# Side-chain changes in a minibinder against a YybH family protein

The binder covers a stretch of β-sheet on its target, a YybH family protein from Bacteroidota, together with the neighboring C-terminal tail. This surface mixes aliphatic side chains and tyrosines with charged groups. All structures and outcomes here are computed, and none rests on a binding measurement.

Target sequence: MKRVLIILMGVIAFSCGEEPNDEQINDAQIPSFDVEAELEAIERSRAQFLLAFKEKRYSELSQFTTSDMIGVNPGTEDWQEYLQLMRNPSGQFSIDSIQMRPKRTVVVSDSVAYDYGTSTLFYTNSEGENIALDYTFLVIMKKDKVDGRWKIHLDVSSGLVLED

Starting sequence of the 86-residue helical binder: MKISAKEFLESFTKGDEELKDFYRVILNLFKSPPEFNKRVFKEIGEVFFQDPEISREDRDAFLDFLAERYKDNPEIQEVLKELREL

Structure prediction before any mutation:
Amino acid sequence: MKRVLIILMGVIAFSCGEEPNDEQINDAQIPSFDVEAELEAIERSRAQFLLAFKEKRYSELSQFTTSDMIGVNPGTEDWQEYLQLMRNPSGQFSIDSIQMRPKRTVVVSDSVAYDYGTSTLFYTNSEGENIALDYTFLVIMKKDKVDGRWKIHLDVSSGLVLED
Amino acid sequence: MKISAKEFLESFTKGDEELKDFYRVILNLFKSPPEFNKRVFKEIGEVFFQDPEISREDRDAFLDFLAERYKDNPEIQEVLKELREL
Repeated sequence: MKRVLIILMGVIAFSCGEEPNDEQINDAQIPSFDVEAELEAIERSRAQFLLAFKEKRYSELSQFTTSDMIGVNPGTEDWQEYLQLMRNPSGQFSIDSIQMRPKRTVVVSDSVAYDYGTSTLFYTNSEGENIALDYTFLVIMKKDKVDGRWKIHLDVSSGLVLED
Repeated sequence: MKISAKEFLESFTKGDEELKDFYRVILNLFKSPPEFNKRVFKEIGEVFFQDPEISREDRDAFLDFLAERYKDNPEIQEVLKELREL
């Protein structure tokens, strides 16, 4: 826990103090921004998204995404039952909640960040069984220029197995 | 192909489990190309290679692995060429 914060603060503080190197031109004059404040804003957006999902406020989910958001689920068949039920809900199907466990969140500029880790999707299938589906995620977030909120722009989720 | 994705990833990440999770997601994207989306891969590369903790050397090693692994896929080769120029 503290090591993640120390690493982030250490990198920023170290970089800020030694800017007369050969890269100052390309990093030029991005207005300073408060990385810790942006990380907290990202956490708030994530929590609000997950709460809306848990409370089945699906009509509100677009508030948390960019207008051109794209989601991809590469190479994982363990999503197939869930995806089919989403497309053609039947029986007792319900999407109950998502628990996200971000391992690292990186603010790469004042308007772009990425976030990766693991998650568990909890859903009830058509027969009424409670299913826990674990996966890895990679999310690119963009800060909306109009309302200043961090929004999901690209969501990639895949299974836990890497096959050759 | 000489080295498996698992062997490459273990060596490349030096056994760091968080980095393995990160790169596994990216590698799985390249395994599911029947509807390859050039935009998706470009947006991922444009964001991740702005991260100062990803060295130029690590970026090039990862791209070299992908280039060899997908040497027979011209669409992937085109994306990799663009990513090297970021």

Each variant is built on, and compared with, the best design so far, called the parent. Changed residues always belong to the binder, and the partners they touch belong to the target.

## Tryptophan in place of Phe22, phenylalanine in place of Leu27, threonine in place of Ser32

All three lie in helix 2. Phe22 packs against target Tyr114, Tyr116 and Leu138, Leu27 meets Leu162, and Ser32 grazes Pro74. The variant shows poorer predicted binding. Phe27 keeps Leu162 and Thr32 reaches Val72, but Trp22 retains only Tyr116, perhaps because its larger ring fits this site badly.

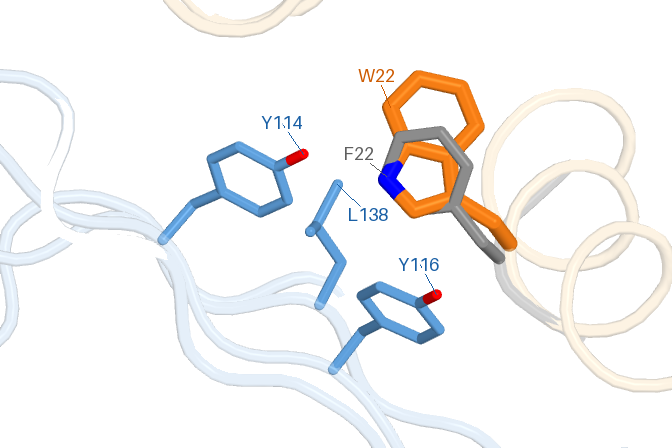
Tryptophan in place of Phe22 beside Tyr114, Tyr116 and Leu138, with the old side chain gray, the new one orange and target residues blue. The close-ups each come from a single predicted structure, whose polar contacts are dashed; the discussion ignores those that don't recur across predictions.

## Leucine in place of Phe22, histidine in place of Pro33, leucine in place of Phe48

Phe22 contacts the two target tyrosines and Leu138, while Pro33, in a loop, and Phe48, in helix 3, have no lasting partner. We would expect binding to be stronger than the parent's. The binder shifts: Leu22 keeps both tyrosines, Leu48 gains Tyr114, and His33 rests on Val72 and hydrogen-bonds to the Ser157 backbone. Engaging two idle positions may explain the gain, though no change is isolated. This variant becomes the parent.

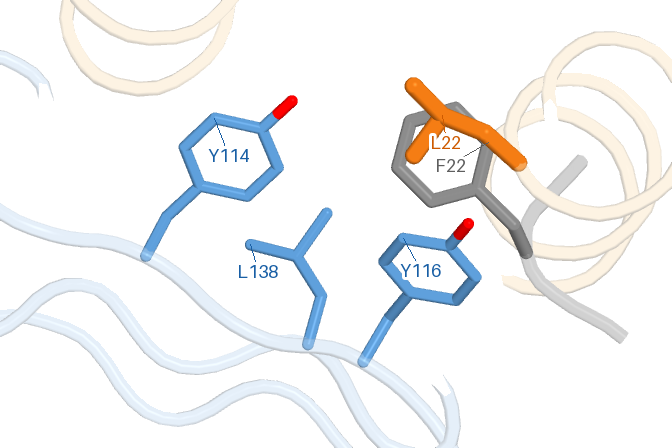
Leucine in place of Phe22, with target Tyr114, Tyr116 and Leu138.

## Glutamate in place of Arg24, proline in place of His33, asparagine in place of Asp51

Arg24, in helix 2, lies against target Leu162, and His33 holds Val72 and Ser157. Asp51, in the loop after helix 3, forms a salt bridge with Arg104 and both packs against and hydrogen-bonds to Tyr114. When these changes are modeled, the complex is greatly destabilized. Glu24 keeps Leu162, but Pro33 disengages and neutral Asn51 retains only the hydrogen bond. Both losses probably matter.

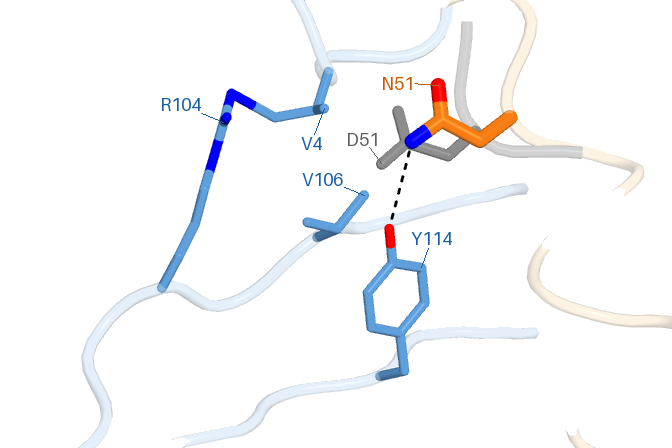
Asparagine in place of Asp51, with target Arg104, Val106 and Tyr114.

## Arginine in place of Lys6, tyrosine in place of Leu22, leucine in place of Arg24

Lys6, in helix 1, makes a backbone hydrogen bond with target Asp164; Leu22 touches both tyrosines and Arg24 touches Leu162. The changes greatly weaken predicted binding. Leu24 keeps its partner, but Arg6 only brushes the tail and Tyr22 loses Tyr114. The binder moves and its Val25 leaves target Tyr116 and Thr136, suggesting that helix 2 is poorly seated.

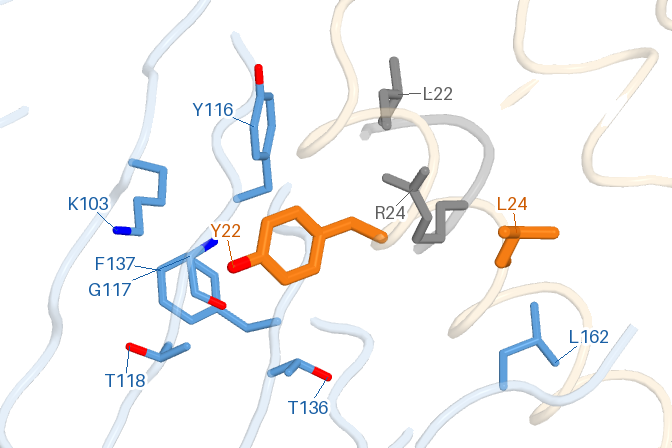
Tyrosine in place of Leu22 and leucine in place of Arg24 near target Tyr116, Thr136 and Leu162, with the old binder laid onto the new pose.

## Glutamate in place of Asp21, alanine in place of Asp51

Asp21, in helix 2, pairs with target Lys103, as Asp51 does with Arg104. The changes likely make a far looser binder. Glu21 lies against Lys103 and Tyr116 without a salt bridge, and Ala51 loses Arg104 and Tyr114. Breaking ion pairs with two adjacent basic residues is a plausible cause.

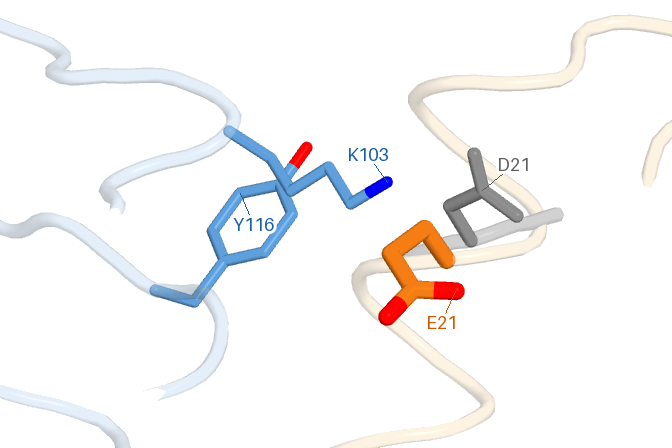
Glutamate in place of Asp21, with target Lys103 and Tyr116.

## Valine in place of Leu22, tyrosine in place of Ser32, asparagine in place of Glu43

Leu22 spans the tyrosines and Ser32 skims target Ser158. Glu43, in helix 3, touches Ile70 and hydrogen-bonds to His153. This binder is predicted to bind less avidly than the parent. Asn43 keeps the hydrogen bond and trades Ile70 for Leu154, while Tyr32 finds no steady partner. Val22 loses Tyr114, possibly for lack of reach.

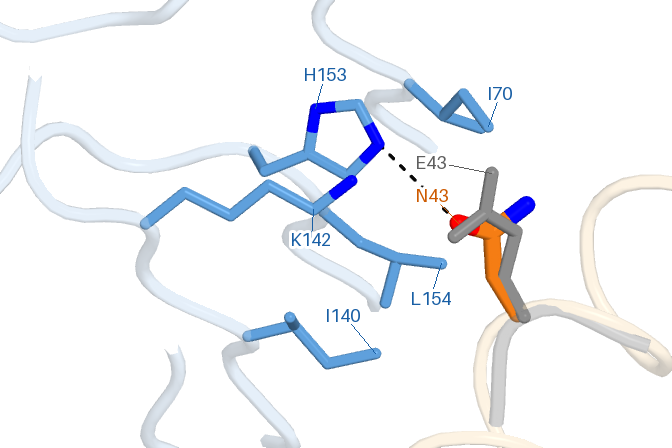
Asparagine in place of Glu43, with target Ile70, His153 and Leu154.

## Serine in place of Leu29, tyrosine in place of Asp51

Leu29, in helix 2, covers target Leu138, Val156, Ser157 and Ser158; Asp51 links Arg104 and Tyr114. The variant shows poorer computed binding. Tyr51 hydrogen-bonds to Arg104 and packs against Val106 and Tyr114, but carries no charge. Ser29 scarcely reaches the sheet, probably leaving a hydrophobic patch underfilled.

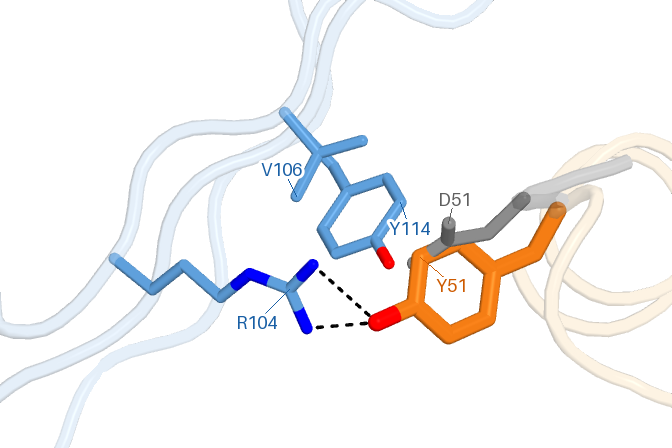
Tyrosine in place of Asp51, with target Arg104, Val106 and Tyr114.

## Glutamate in place of Leu22, asparagine in place of Arg24

Leu22 rests on both target tyrosines and Arg24 on Leu162. We would expect binding to be much weaker than the parent's. Glu22 keeps Tyr116 and hydrogen-bonds to Tyr114, while the short Asn24 nearly loses Leu162. Burying a carboxylate against aromatic rings may cost more than the hydrogen bond returns.

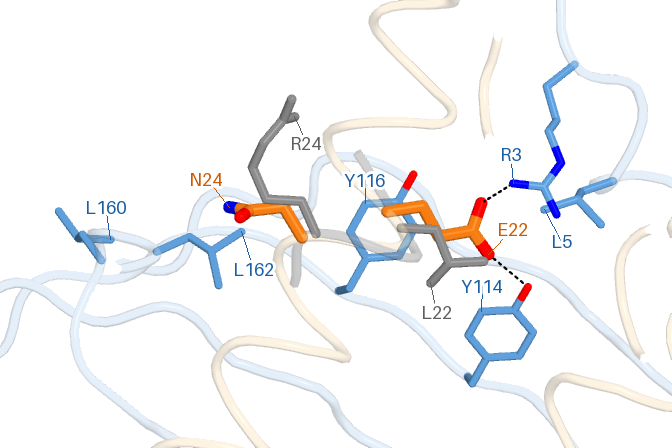
Glutamate in place of Leu22 and asparagine in place of Arg24, with target Tyr114, Tyr116 and Leu162.

## Serine in place of Asp21, phenylalanine in place of Leu22, tyrosine in place of Val47

Asp21 pairs with target Lys103, Leu22 meets the tyrosines, and Val47, in helix 3, sits among Val112, Tyr114 and Ile140. In the model, the complex is severely destabilized. No reliable binding arrangement emerges, so contacts cannot explain the result. Crowding by Tyr47 and loss of the Asp21 charge are possibilities.

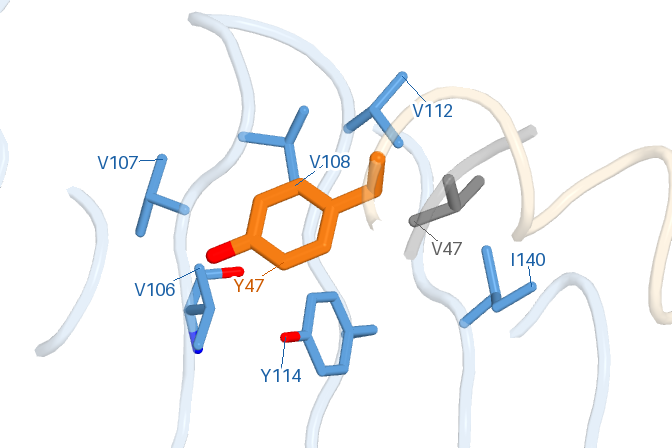
Tyrosine in place of Val47 near target Val112, Tyr114 and Ile140, with the variant laid onto the parent's pose.

## Valine in place of Asp51, phenylalanine in place of Glu53

Asp51 holds target Arg104 and Tyr114, and Glu53, in the same loop, also lies against Arg104. The changes weaken predicted binding. Val51 still touches Tyr114 and Phe53 touches Arg104, but the salt bridge and hydrogen bond disappear. Nonpolar contact appears to be a poor substitute.

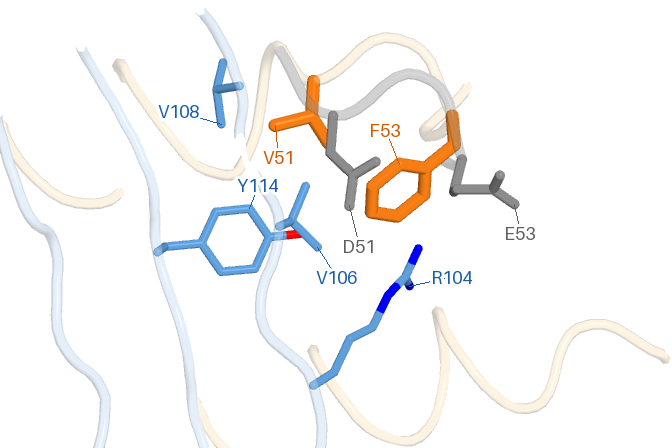
Valine in place of Asp51 and phenylalanine in place of Glu53, with target Arg104 and Tyr114.

## Glutamine in place of both Leu22 and Ser32

Leu22 contacts the target tyrosines, and Ser32 is at the margin of Ser158. The changes likely make a looser binder. Yet Gln22 keeps both tyrosines and adds hydrogen bonds to Arg104 and Tyr114, while Gln32 settles against Ser158. These contacts do not explain the decline, though stripping water from the amides may be costly.

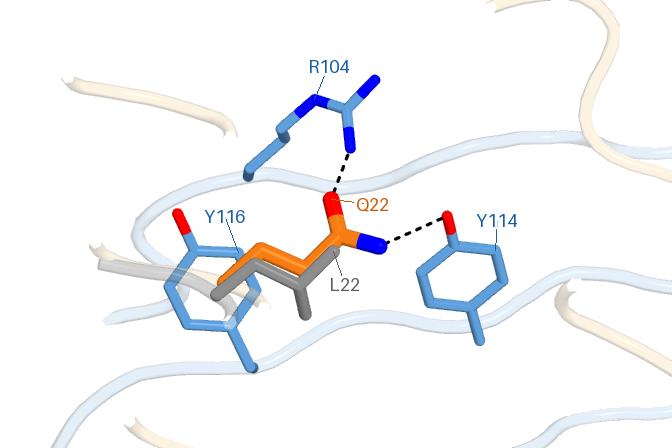
Glutamine in place of Leu22, with target Arg104, Tyr114 and Tyr116.

## Isoleucine in place of Glu43, valine in place of Asp51

Glu43 touches target Ile70 and bonds to His153, while Asp51 bonds to Arg104 and Tyr114. This binder is predicted to bind far less avidly than the parent. Ile43 packs against Ile70 and Leu154, and Val51 against Tyr114, but their polar bonds are gone. Binder Val47 and Leu48 also lose contacts, suggesting that helix 3 loosens without these anchors.

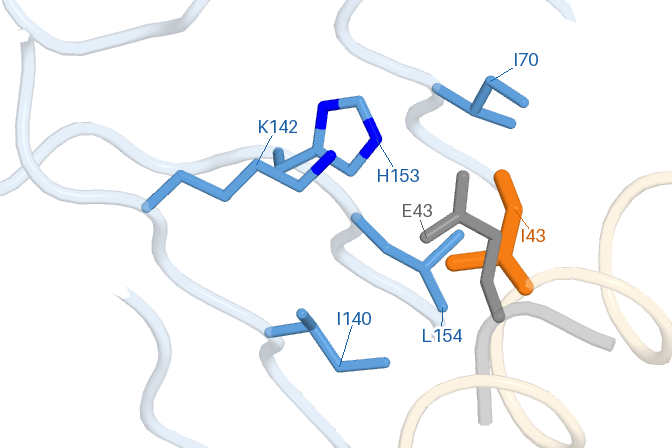
Isoleucine in place of Glu43, with target Ile70, His153 and Leu154.

## Histidine in place of both Phe36 and Asp51

Phe36, in the loop before helix 3, covers target Val72 and Val156; Asp51 engages Arg104 and Tyr114. The variant shows poorer predicted binding. His36 keeps only Val72. His51 preserves both interactions with Tyr114 but loses the salt bridge, again pointing to a need for negative charge.

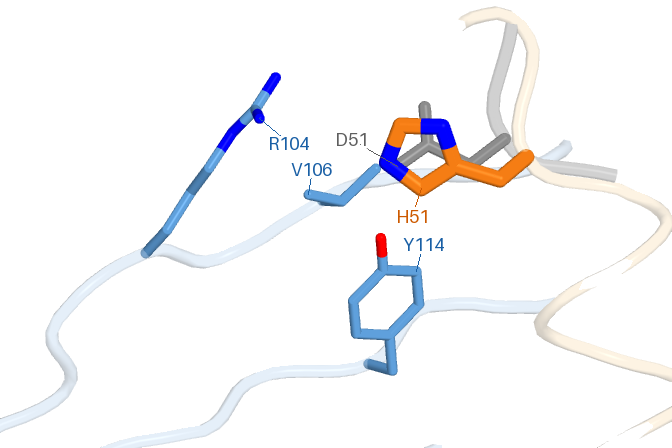
Histidine in place of Asp51, with target Arg104, Val106 and Tyr114.

## Isoleucine in place of both Lys6 and Asn28, tyrosine in place of Leu48

Lys6 bonds to target Asp164 and Leu48 touches Tyr114. Asn28, in helix 2, hydrogen-bonds to Ser158 and the backbone of Gly159 and Val161, and packs against Val161 and Leu162. We would expect binding to be weaker than the parent's. Ile6 and Tyr48 make only glancing contact. Ile28 meets Thr136, Leu160 and Leu162, but its side chain cannot hydrogen-bond, which may leave the tail less secure.

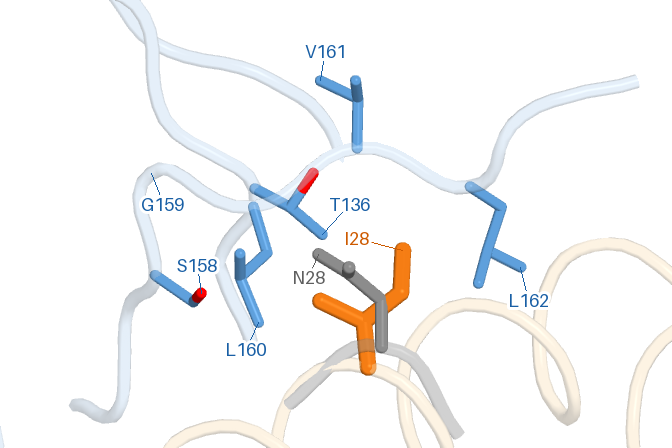
Isoleucine in place of Asn28, with target Thr136 and Ser158 through Leu162.

## Asparagine in place of Lys6, leucine in place of Glu43, tyrosine in place of Asp51

The old residues bond to target Asp164, His153, and the Arg104 and Tyr114 pair, respectively. When the changes are modeled, the complex is greatly destabilized. The binder's placement is too uncertain to assign contacts, although the result echoes the earlier joint removal of Glu43 and Asp51.

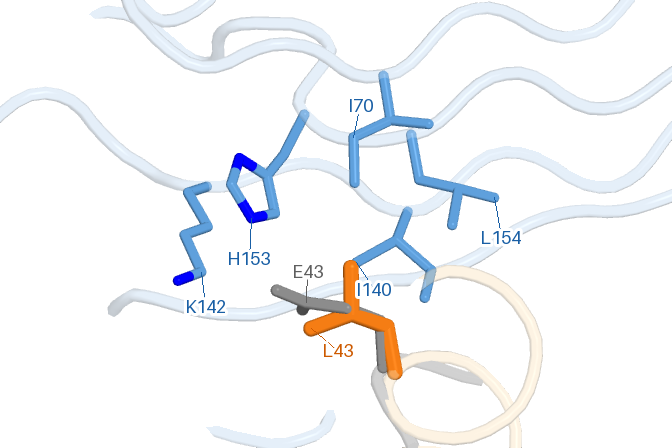
Leucine in place of Glu43, with target Ile70, His153 and Leu154.

## Phenylalanine in place of Leu29, lysine in place of Phe36

Leu29 covers target Leu138 and Val156 through Ser158, while Phe36 covers Val72 and Val156. The changes strengthen predicted binding. Phe29 now covers both valines, and Lys36 lies along Val72 and Glu77, hydrogen-bonding to the latter's backbone. The ring at 29 may take over the role of Phe36, freeing that position for a polar contact, but neither change is tested alone. Both are carried forward.

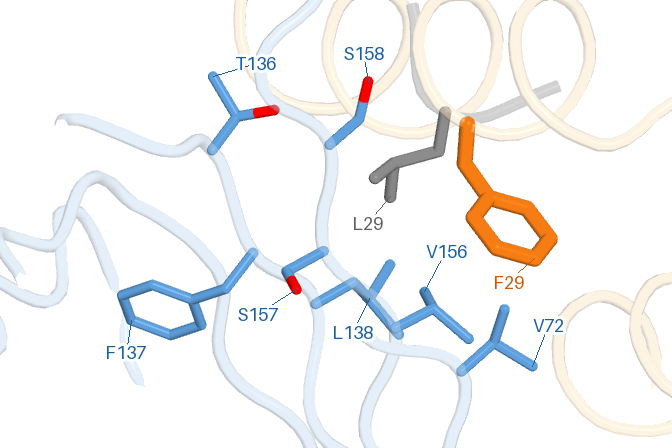
Phenylalanine in place of Leu29, with target Val72, Leu138 and Val156 through Ser158.

## The resulting design and what the target favors

The best design overall carries Leu22, Phe29, His33, Lys36 and Leu48. It is predicted to bind far better than the starting design, with a confidently modeled interface.

Its sequence: MKISAKEFLESFTKGDEELKDLYRVILNFFKSHPEKNKRVFKEIGEVLFQDPEISREDRDAFLDFLAERYKDNPEIQEVLKELREL

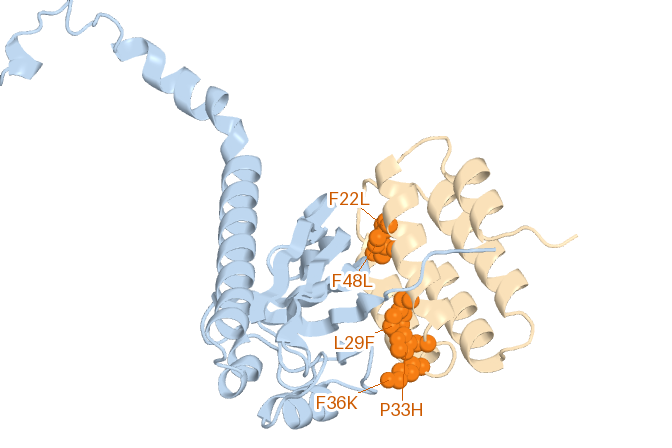
The whole final complex, with the target pale blue, the binder pale orange and side chains that differ from the start as orange spheres.

Because changes come in groups, the preferences at single positions are inferences. The predictions favor hydrophobic side chains over the sheet: binder Leu22 and Leu48 at target Tyr116 and Tyr114, Phe29 over Val72 and Val156, and a compact Val47 among Val112, Tyr114 and Ile140. Binder His33 and Lys36 extend the interface across target Val72 toward Glu77.

Around this core, they favor polar anchors: binder Asp21 and Asp51 opposite target Lys103 and Arg104, a hydrogen-bonding residue such as Glu43 at His153, and Asn28 along the tail, where the long Arg24 meets Leu162. They disfavor bulky aromatic or polar replacements for Leu22, a small polar residue at 29, and nonpolar substitutes for the anchors. Every variant that gives up Asp51 is predicted to bind less well.